# Shaping a nanobody against a Caudoviricetes DNA-binding protein

The target is a DNA-binding domain protein from unclassified Caudoviricetes: MFFIIHGAIVYLIETKRDLEMNIGKSISVACAMRTKTRGELAECLGVNKQTVSNWSQGHTSPKPFQMELIAAFFGMKTSEFIALGEDE

The starting binder is a nanobody, numbered sequentially: DVQLVESGGGLVQPGGSLRLSCAASGRSISDYTTGWFRQAPGKEREFVVAITRGGFTLDAVSLEGRFTISRDNAKNTVYLQINSLRPEDTAVYYCASVSVERDPYGYNPYGPDYWGQGTLVTVSS

Computed backbone of the complex, before any changes:
């Protein structure tokens, strides 16, 4: 199913599952690449640390707007951020 | 629960500057993350810039920092300053907010996104 809302991020989420998306891995890798913590991400976005932990564990998913904010926090295009968590 | 109304769009010359306003009603914008998106003719809507509930500014990495967001809590208004306008900046500009509810899991499926109806910016050649 194809779903165009808020640009390319929704499109990538809905188009295909040949590569498994893992937002938690994306956050972990991006934190390492940018020398940032999950706590810093939570503070920046104004969410509690449990919110970020739930994203990291796959219990919940960020909304499309929040996905743009997360990628911007790490200084990445949203497509680049999502790609960090894709399986090898 | 929150209404967003954009204003300030219009026709401008390349190299000029423009300030857009997003007036909110209902609730204080300091409780939300608020940002700007744009949609050029024939293109998908793209993220421009946001000011987070935490008070930080986050820019779309692709837009070279020509877009500055600010917030005036007393007027319950968010502004977008666009500098060095280019023809490719021609688009409908939308103000948007996301509710960030206190939720043990962080995602609130009952907290909708709010969108304005947009304001047209045309950069003439």
């Amino acid at each position: 199913m194809f779903f165009i809302i808020h640009g390319a991020i929704v499109y990538l989420i809905e188009t295909k599952r040949d590569l498994e998306m893992n937002i938690g891995k994306s956050i972990s890798v991006a934190c390492a690449m940018r020398t940032k913590t999950r706590g810093e991400l939570a503070e920046c976005l104004g969410v509690n640390k449990q919110t970020v932990s739930n994203w990291s564990q796959g219990h919940t998913s960020p909304k499309p707007f929040q996905m743009e904010l997360i990628a911007a926090f790490f200084g990445m295009k949203t497509s680049e951020f999502i790609a960090l968590g894709e399986d090898e | 629960d929150v209404q967003l109304v954009e204003s300030g769009g219009g026709l401008v010359q390349p190299g000029g500057s423009l300030r857009l306003s997003c007036a909110a009603s209902g609730r204080s914008i300091s409780d939300y993350t608020t940002g700007w998106f744009r949609q050029a003719p024939g293109k998908e809507r793209e993220f421009v810039v946001a000011i987070t509930r935490g008070g930080f500014t986050l820019d779309a990495v692709s837009l070279e920092g020509r877009f500055t967001i600010s917030r005036d809590n007393a007027k319950n208004t968010v502004y977008l300053q666009i500098n060095s306008l280019r023809p490719e900046d021609t688009a409908v500009y939308y103000c948007a907010s996301v509710s960030v509810e206190r939720d043990p899991y962080g995602y609130n499926p009952y907290g909708p996104d709010y969108w304005g109806q947009g304001t047209l910016v045309t950069v003439s050649s």

Every structure and change in binding here is computed, not measured.

## CDR2 and the target's Glu43 to Gly46

The binder's Gly54, in CDR2, only grazes target residues Glu43 to Gly46. A colleague thinks G54N weakens binding; do you agree? No, predicted binding is stronger. Asn54 hydrogen-bonds to the target's Glu43 backbone, probably supplying a polar anchor that glycine lacks. This design becomes the current lead.

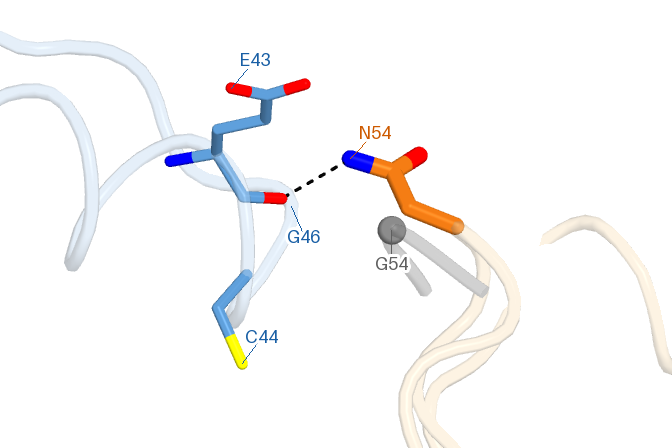
G54N beside target Glu43, Cys44 and Gly46, with the old side chain gray, the new one orange and target residues blue. The close-ups each come from a single predicted structure, whose polar contacts are dashed; the description keeps to bonds found in a majority of the models.

Besides that bond from Asn54, the binder rests Phe56 on target Glu43 and Cys44, and bonds its CDR3 Gly106 backbone to the target's own Asn54. Does N54H+F56M+G106Y push affinity up or down? Far down, by prediction. His54 merely leans on target Gly46, Met56 keeps only target Cys44, and Tyr106 finds no lasting partner. Both lost hydrogen bonds may contribute.

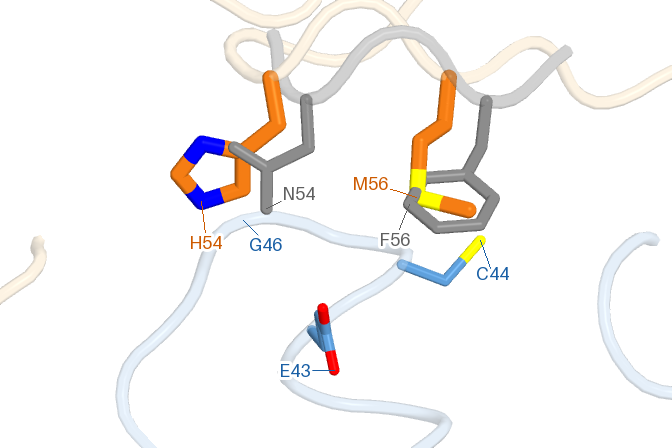
N54H+F56M near target Glu43, Cys44 and Gly46.

In CDR2, Arg53 lies against target Gly46, and Leu58 nestles among target Cys44, Leu69, Ala72 and Phe73; CDR3's Arg102 has no regular partner. Is R53S+L58N+R102Y predicted to bind more strongly? No, far more weakly, and it cannot be placed reliably. A polar asparagine in that hydrophobic patch is a plausible cause, though it is not tested alone.

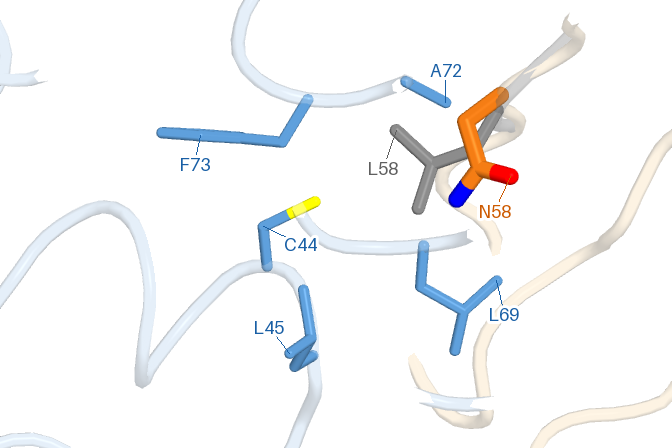
L58N laid onto the earlier pose, with target Cys44, Leu45, Leu69, Ala72 and Phe73.

## Around the target's Phe65 and Asn48

The binder's Thr33, in CDR1, touches target Leu69. How would you describe the impact of T33V? Strongly negative, the prediction says. Valine is similar in size and still touches that leucine, so the contacts do not explain the drop.

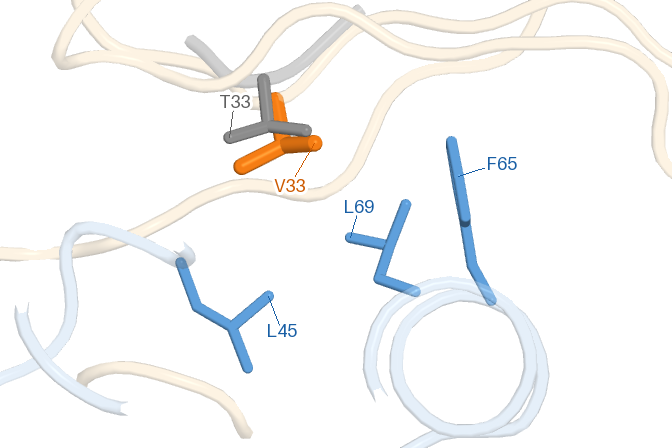
T33V with target Leu45, Phe65 and Leu69.

In CDR3, Val98 meets target Phe65, Pro109 meets target Gln66, and Pro112 brushes target Lys63. Would V98I+P109D+P112D be expected to raise or lower binding? Raise it, most likely, and this becomes the current lead.

Ile98 spans target Lys63, Phe65 and Gln66. Asp109 rests on target Val47 and hydrogen-bonds to target Asn48 and Thr51, while Asp112 makes no lasting contact. The binder's Asn108 also bonds to target Asn54. Aspartate's carboxylate suits these polar neighbors, but the substitutions share the credit.

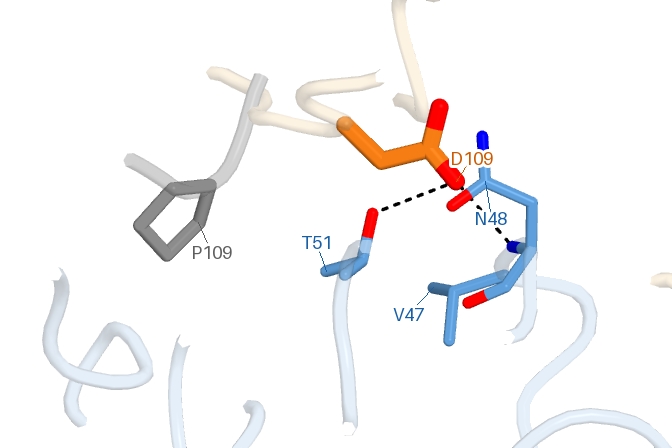
P109D with target Val47, Asn48 and Thr51, the old binder laid onto the new pose.

The binder's Thr33 now touches both Phe65 and Leu69 of the target. In this setting, would T33V be a gain or a loss? A predicted loss. Val33 only skims those residues, and the binder's Ile98 loses target Lys63 and Gln66, despite new CDR3 contacts elsewhere. Threonine's hydroxyl may help position the surrounding loops.

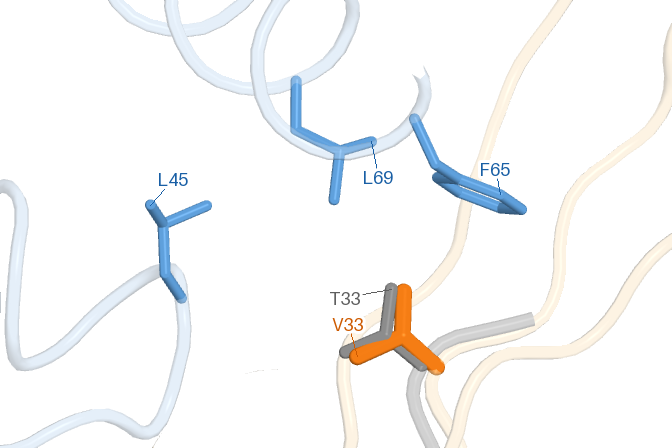
T33V in the newer lead, with target Leu45, Phe65 and Leu69.

The binder's Asn54 holds the target's Glu43 backbone, Leu58 fills the hydrophobic patch, and Asp109 bonds to target Asn48 and Thr51. Is a colleague justified in expecting N54G+L58A+D109P to bind more poorly? Yes, predicted binding is far weaker. Gly54 and Pro109 lack steady partners, Ala58 reaches only target Leu69, and the binder shifts. Removing polar anchors and hydrophobic bulk together probably outweighs the contacts gained elsewhere.

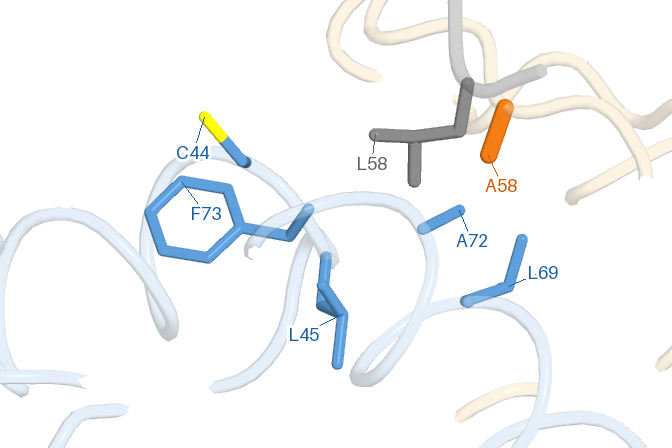
L58A with target Cys44, Leu45, Leu69, Ala72 and Phe73.

The binder's Ile98 lies against target Lys63, Phe65 and Gln66. Which way does I98K move affinity? Down, in the prediction. Lys98 keeps target Phe65 and Gln66, but the binder's Asp109 loses its bonds to target Thr51 and the Asn48 backbone. A positive charge probably fits poorly beside the target's aromatic ring and its own Lys63.

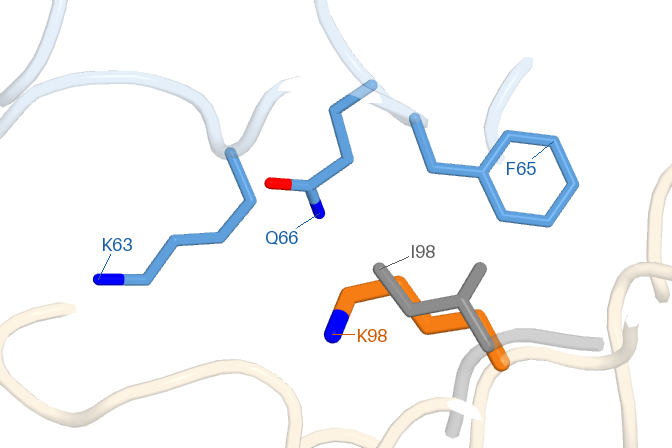
I98K with target Lys63, Phe65 and Gln66.

Return to the binder's Thr33, against target Phe65 and Leu69. Is T33A predicted to bind more strongly? No, more weakly. Alanine hardly reaches either residue, and several CDR3 hydrogen bonds disappear. Since valine also fares worse, threonine's hydroxyl may matter as well as its size.

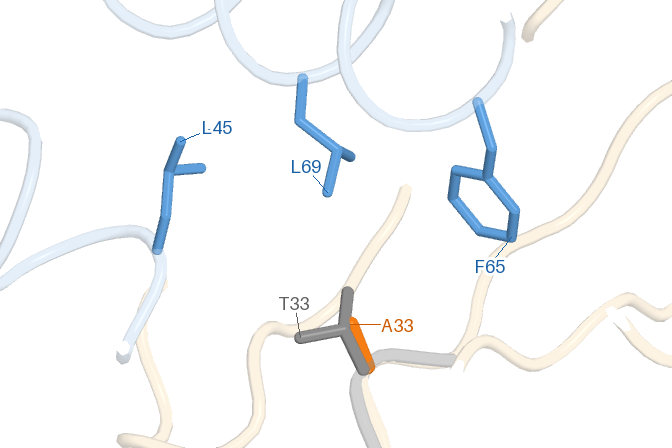
T33A with target Leu45, Phe65 and Leu69.

The binder's Asn54 bonds to target Glu43, Ile98 covers target Lys63, Phe65 and Gln66, and Asp109 bonds to target Asn48 and Thr51. What impact would N54G+I98V+D109P have? A large negative one is predicted. Gly54 and Pro109 only graze the target, and Val98 keeps just target Phe65. This is the starting binder plus Asp112, suggesting that Asp112 cannot sustain the gains alone.

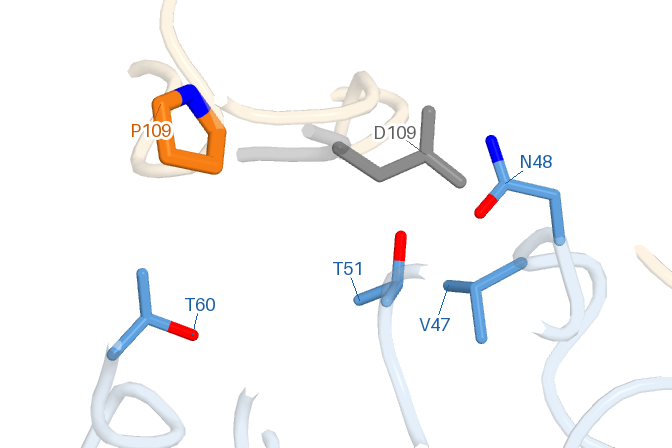
D109P with target Val47, Asn48, Thr51 and Thr60.

## CDR2 and CDR3 along the target's Cys44 to Asn54

The binder's Thr52, in CDR2, hydrogen-bonds to the target's Cys44 backbone and fits against target Cys44 and Leu45. Would T52K raise or lower binding? Lower it greatly, by prediction, and no dependable pose emerges. A long, charged side chain probably cannot fit where the compact threonine sits.

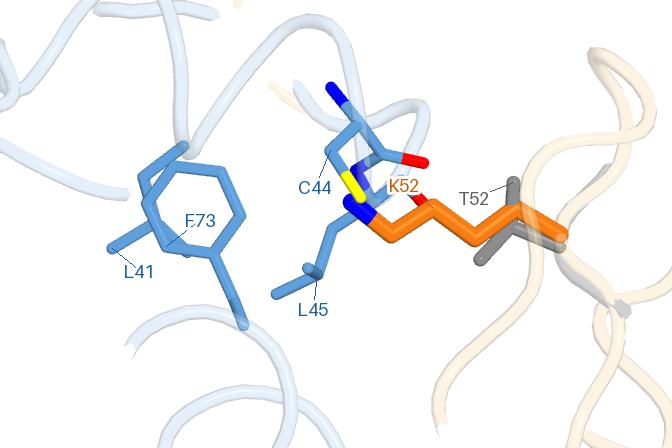
T52K laid onto the earlier pose, with target Leu41, Cys44, Leu45 and Phe73.

CDR3's Tyr107 lightly brushes target Asn48, Gln50, Thr51 and Asn54. Would Y107S be a gain or a loss? Neither, as computed. Ser107 touches target Gln50, and neighboring binder residues gain some contacts while losing others. The ring seems dispensable here, and the current lead keeps its place.

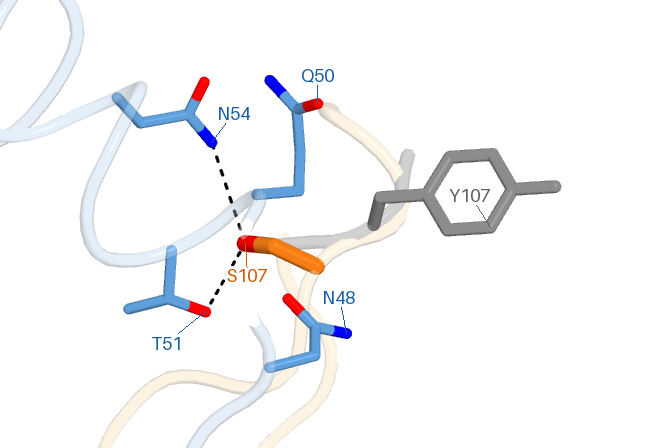
Y107S with target Asn48, Gln50, Thr51 and Asn54.

The binder's Thr52 and Arg53 bond to the backbone of target Cys44 and Gly46 respectively, while Arg102 now touches target Asn48. A colleague expects T52H+R53S+R102K to bind more poorly; would you? The prediction agrees, by a wide margin. His52 keeps its bond, but Ser53 and Lys102 disengage, the pose moves, and the binder's Asn54 loses target Glu43. Extra bulk at 52 and shorter reach at 53 may both unseat CDR2.

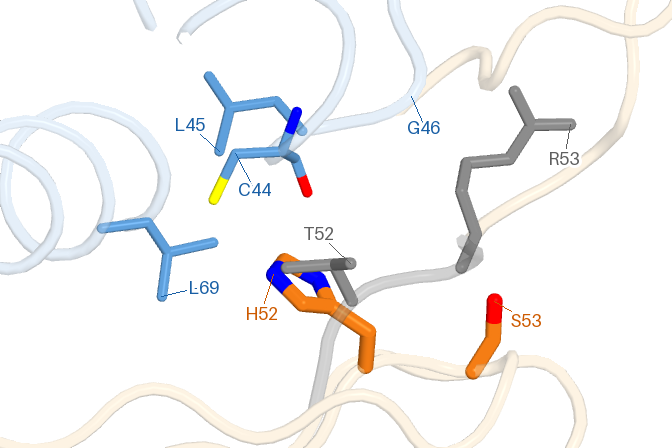
T52H+R53S with target Cys44, Leu45, Gly46 and Leu69.

## CDR1, CDR3 and the target's Lys63 to Leu69

Neither CDR1's Asp31 nor CDR3's Asp113 steadily touches the target, while Ile98 meets target Lys63, Phe65 and Gln66. Does D31R+I98V+D113L push affinity up or down? Up, by prediction, making this the current lead.

Arg31 has no regular partner. Val98 and Leu113 both contact target Phe65, now joined by the binder's Phe47 and Ala50. Replacing a carboxylate with leucine plausibly completes a hydrophobic enclosure around that ring, though no design isolates the change. Isoleucine at 98 is evidently not essential.

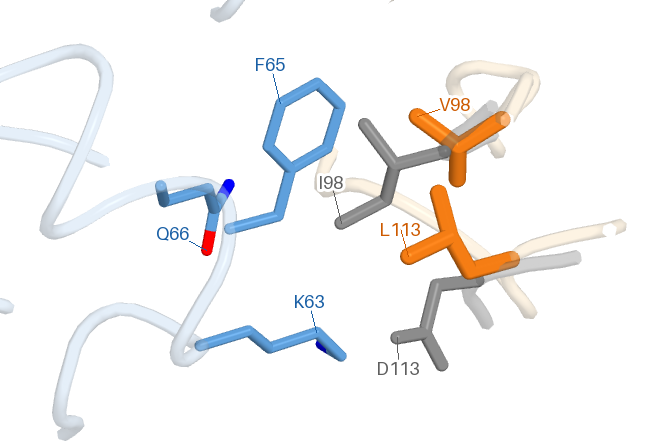
I98V+D113L with target Lys63, Phe65 and Gln66.

In this lead, CDR3's Tyr110 lies against target Val47, Phe65, Gln66 and Leu69. It hydrogen-bonds to the target's Leu45 backbone, and through its own backbone to target Lys63. Is Y110N predicted to bind more strongly? No, far more weakly. Asn110 holds no lasting contact, and the binder's Thr33 and Phe47 lose target Phe65. Asparagine presumably lacks the reach and ring surface to bridge these regions.

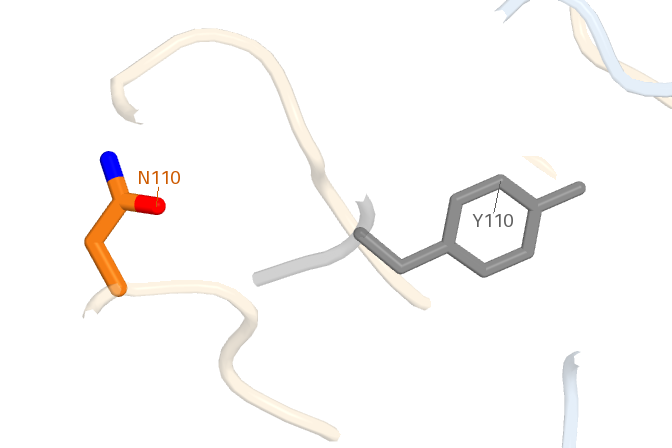
Y110N, with the old binder laid onto the new pose and no target residue close enough to draw.

The binder's Leu58 occupies its hydrophobic patch, Tyr107 touches target Gln50, and Tyr110 forms that bridge. How would you judge L58I+Y107R+Y110F? Strongly negative in the prediction, with no trustworthy pose. Phenylalanine lacks the hydroxyl that likely bonds to target Leu45, but isoleucine's different branching or arginine's charge could also be responsible.

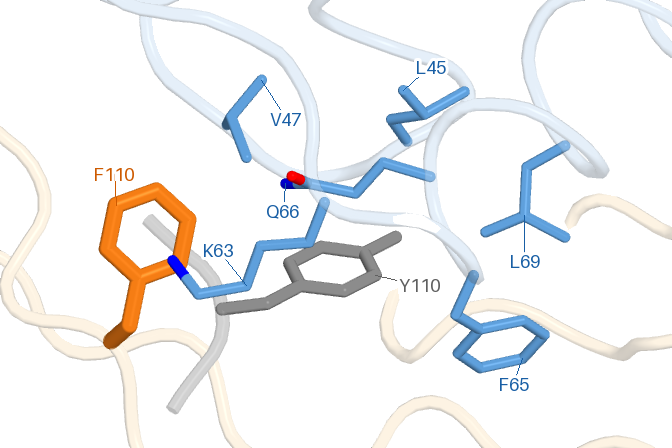
Y110F laid onto the earlier pose, with target Leu45, Val47, Lys63, Phe65, Gln66 and Leu69.

The binder's Thr33 touches target Phe65, and Arg53 bonds to target Gly46. Asp109 now rests on target Thr51, forms a salt bridge with target Lys63 and hydrogen-bonds to target Gln66. Should T33V+R53S+D109T raise or lower binding? Lower it, most likely. Val33 keeps its contact, Ser53 only skims the target, and Thr109 retains just the bond to target Gln66. The lost salt bridge may matter, although T33V alone already lowered predicted binding in earlier leads.

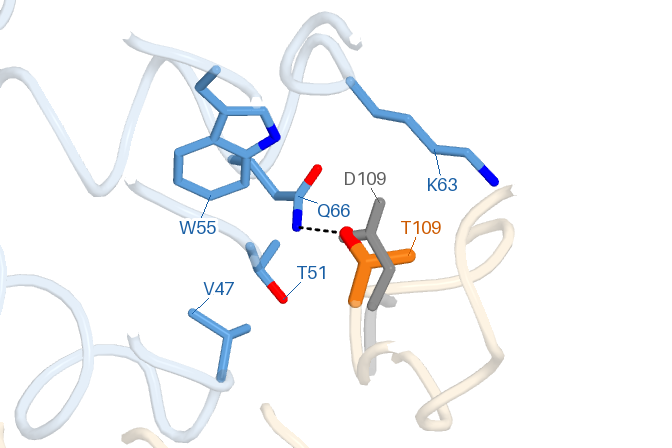
D109T with target Val47, Thr51, Trp55, Lys63 and Gln66.

CDR1's Thr34 only just reaches target Phe65. Would T34L be a gain or a loss? Neither is predicted, so the current lead stands. Leu34 has no steady partner, and contacts elsewhere are both gained and lost. This position seems peripheral to the interface.

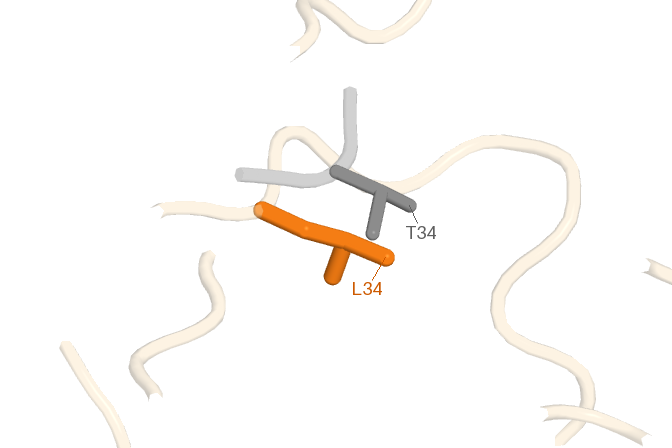
T34L, with no target residue close enough to draw.

## What the target wants from a binder

The best design carries D31R+G54N+P109D+P112D+D113L. It has a confidently modelled interface and is predicted to bind far better than the starting nanobody.

Its sequence is: DVQLVESGGGLVQPGGSLRLSCAASGRSISRYTTGWFRQAPGKEREFVVAITRNGFTLDAVSLEGRFTISRDNAKNTVYLQINSLRPEDTAVYYCASVSVERDPYGYNDYGDLYWGQGTLVTVSS

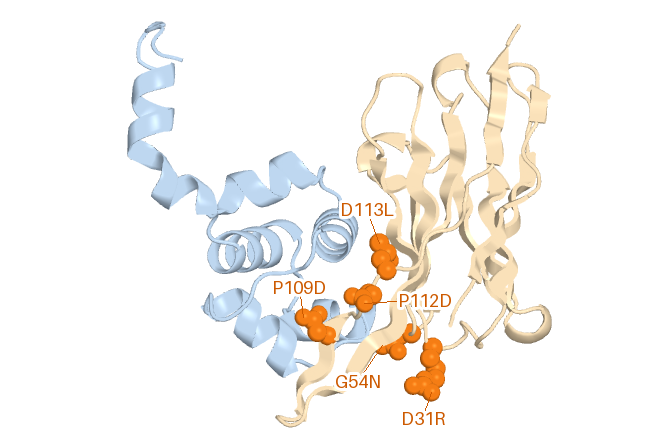
The whole final complex, target pale blue and binder pale orange, with side chains that differ from the start as orange spheres.

The predictions favor a largely hydrophobic enclosure for target Phe65, built from the binder's Thr33, Phe37, Phe47, Ala50, Val98, Tyr110 and Leu113. Position 33 prefers threonine to valine or alanine, and 98 suits a branched hydrophobic residue. Tyr110 appears central, offering both a broad ring and hydrogen bonds. Nearby, the binder's Leu58 covers target Cys44, Leu69, Ala72 and Phe73.

They also favor polar partners for the target's exposed backbone: a compact Thr52 for Cys44, Arg53 for Gly46 and Asn54 for Glu43. In CDR3, Asn108 bonds to target Asn48 and Thr51, and an acidic Asp109 complements target Lys63 and Gln66. Support for Arg53, Leu58 and Asp109 comes only from combined substitutions.

Binder positions 34 and 107 appear more tolerant. The predictions argue against bulk at 52, positive charge at 98 and a small polar residue at 110, and, less directly, against shortening Arg53 or replacing Leu58 with something small or polar.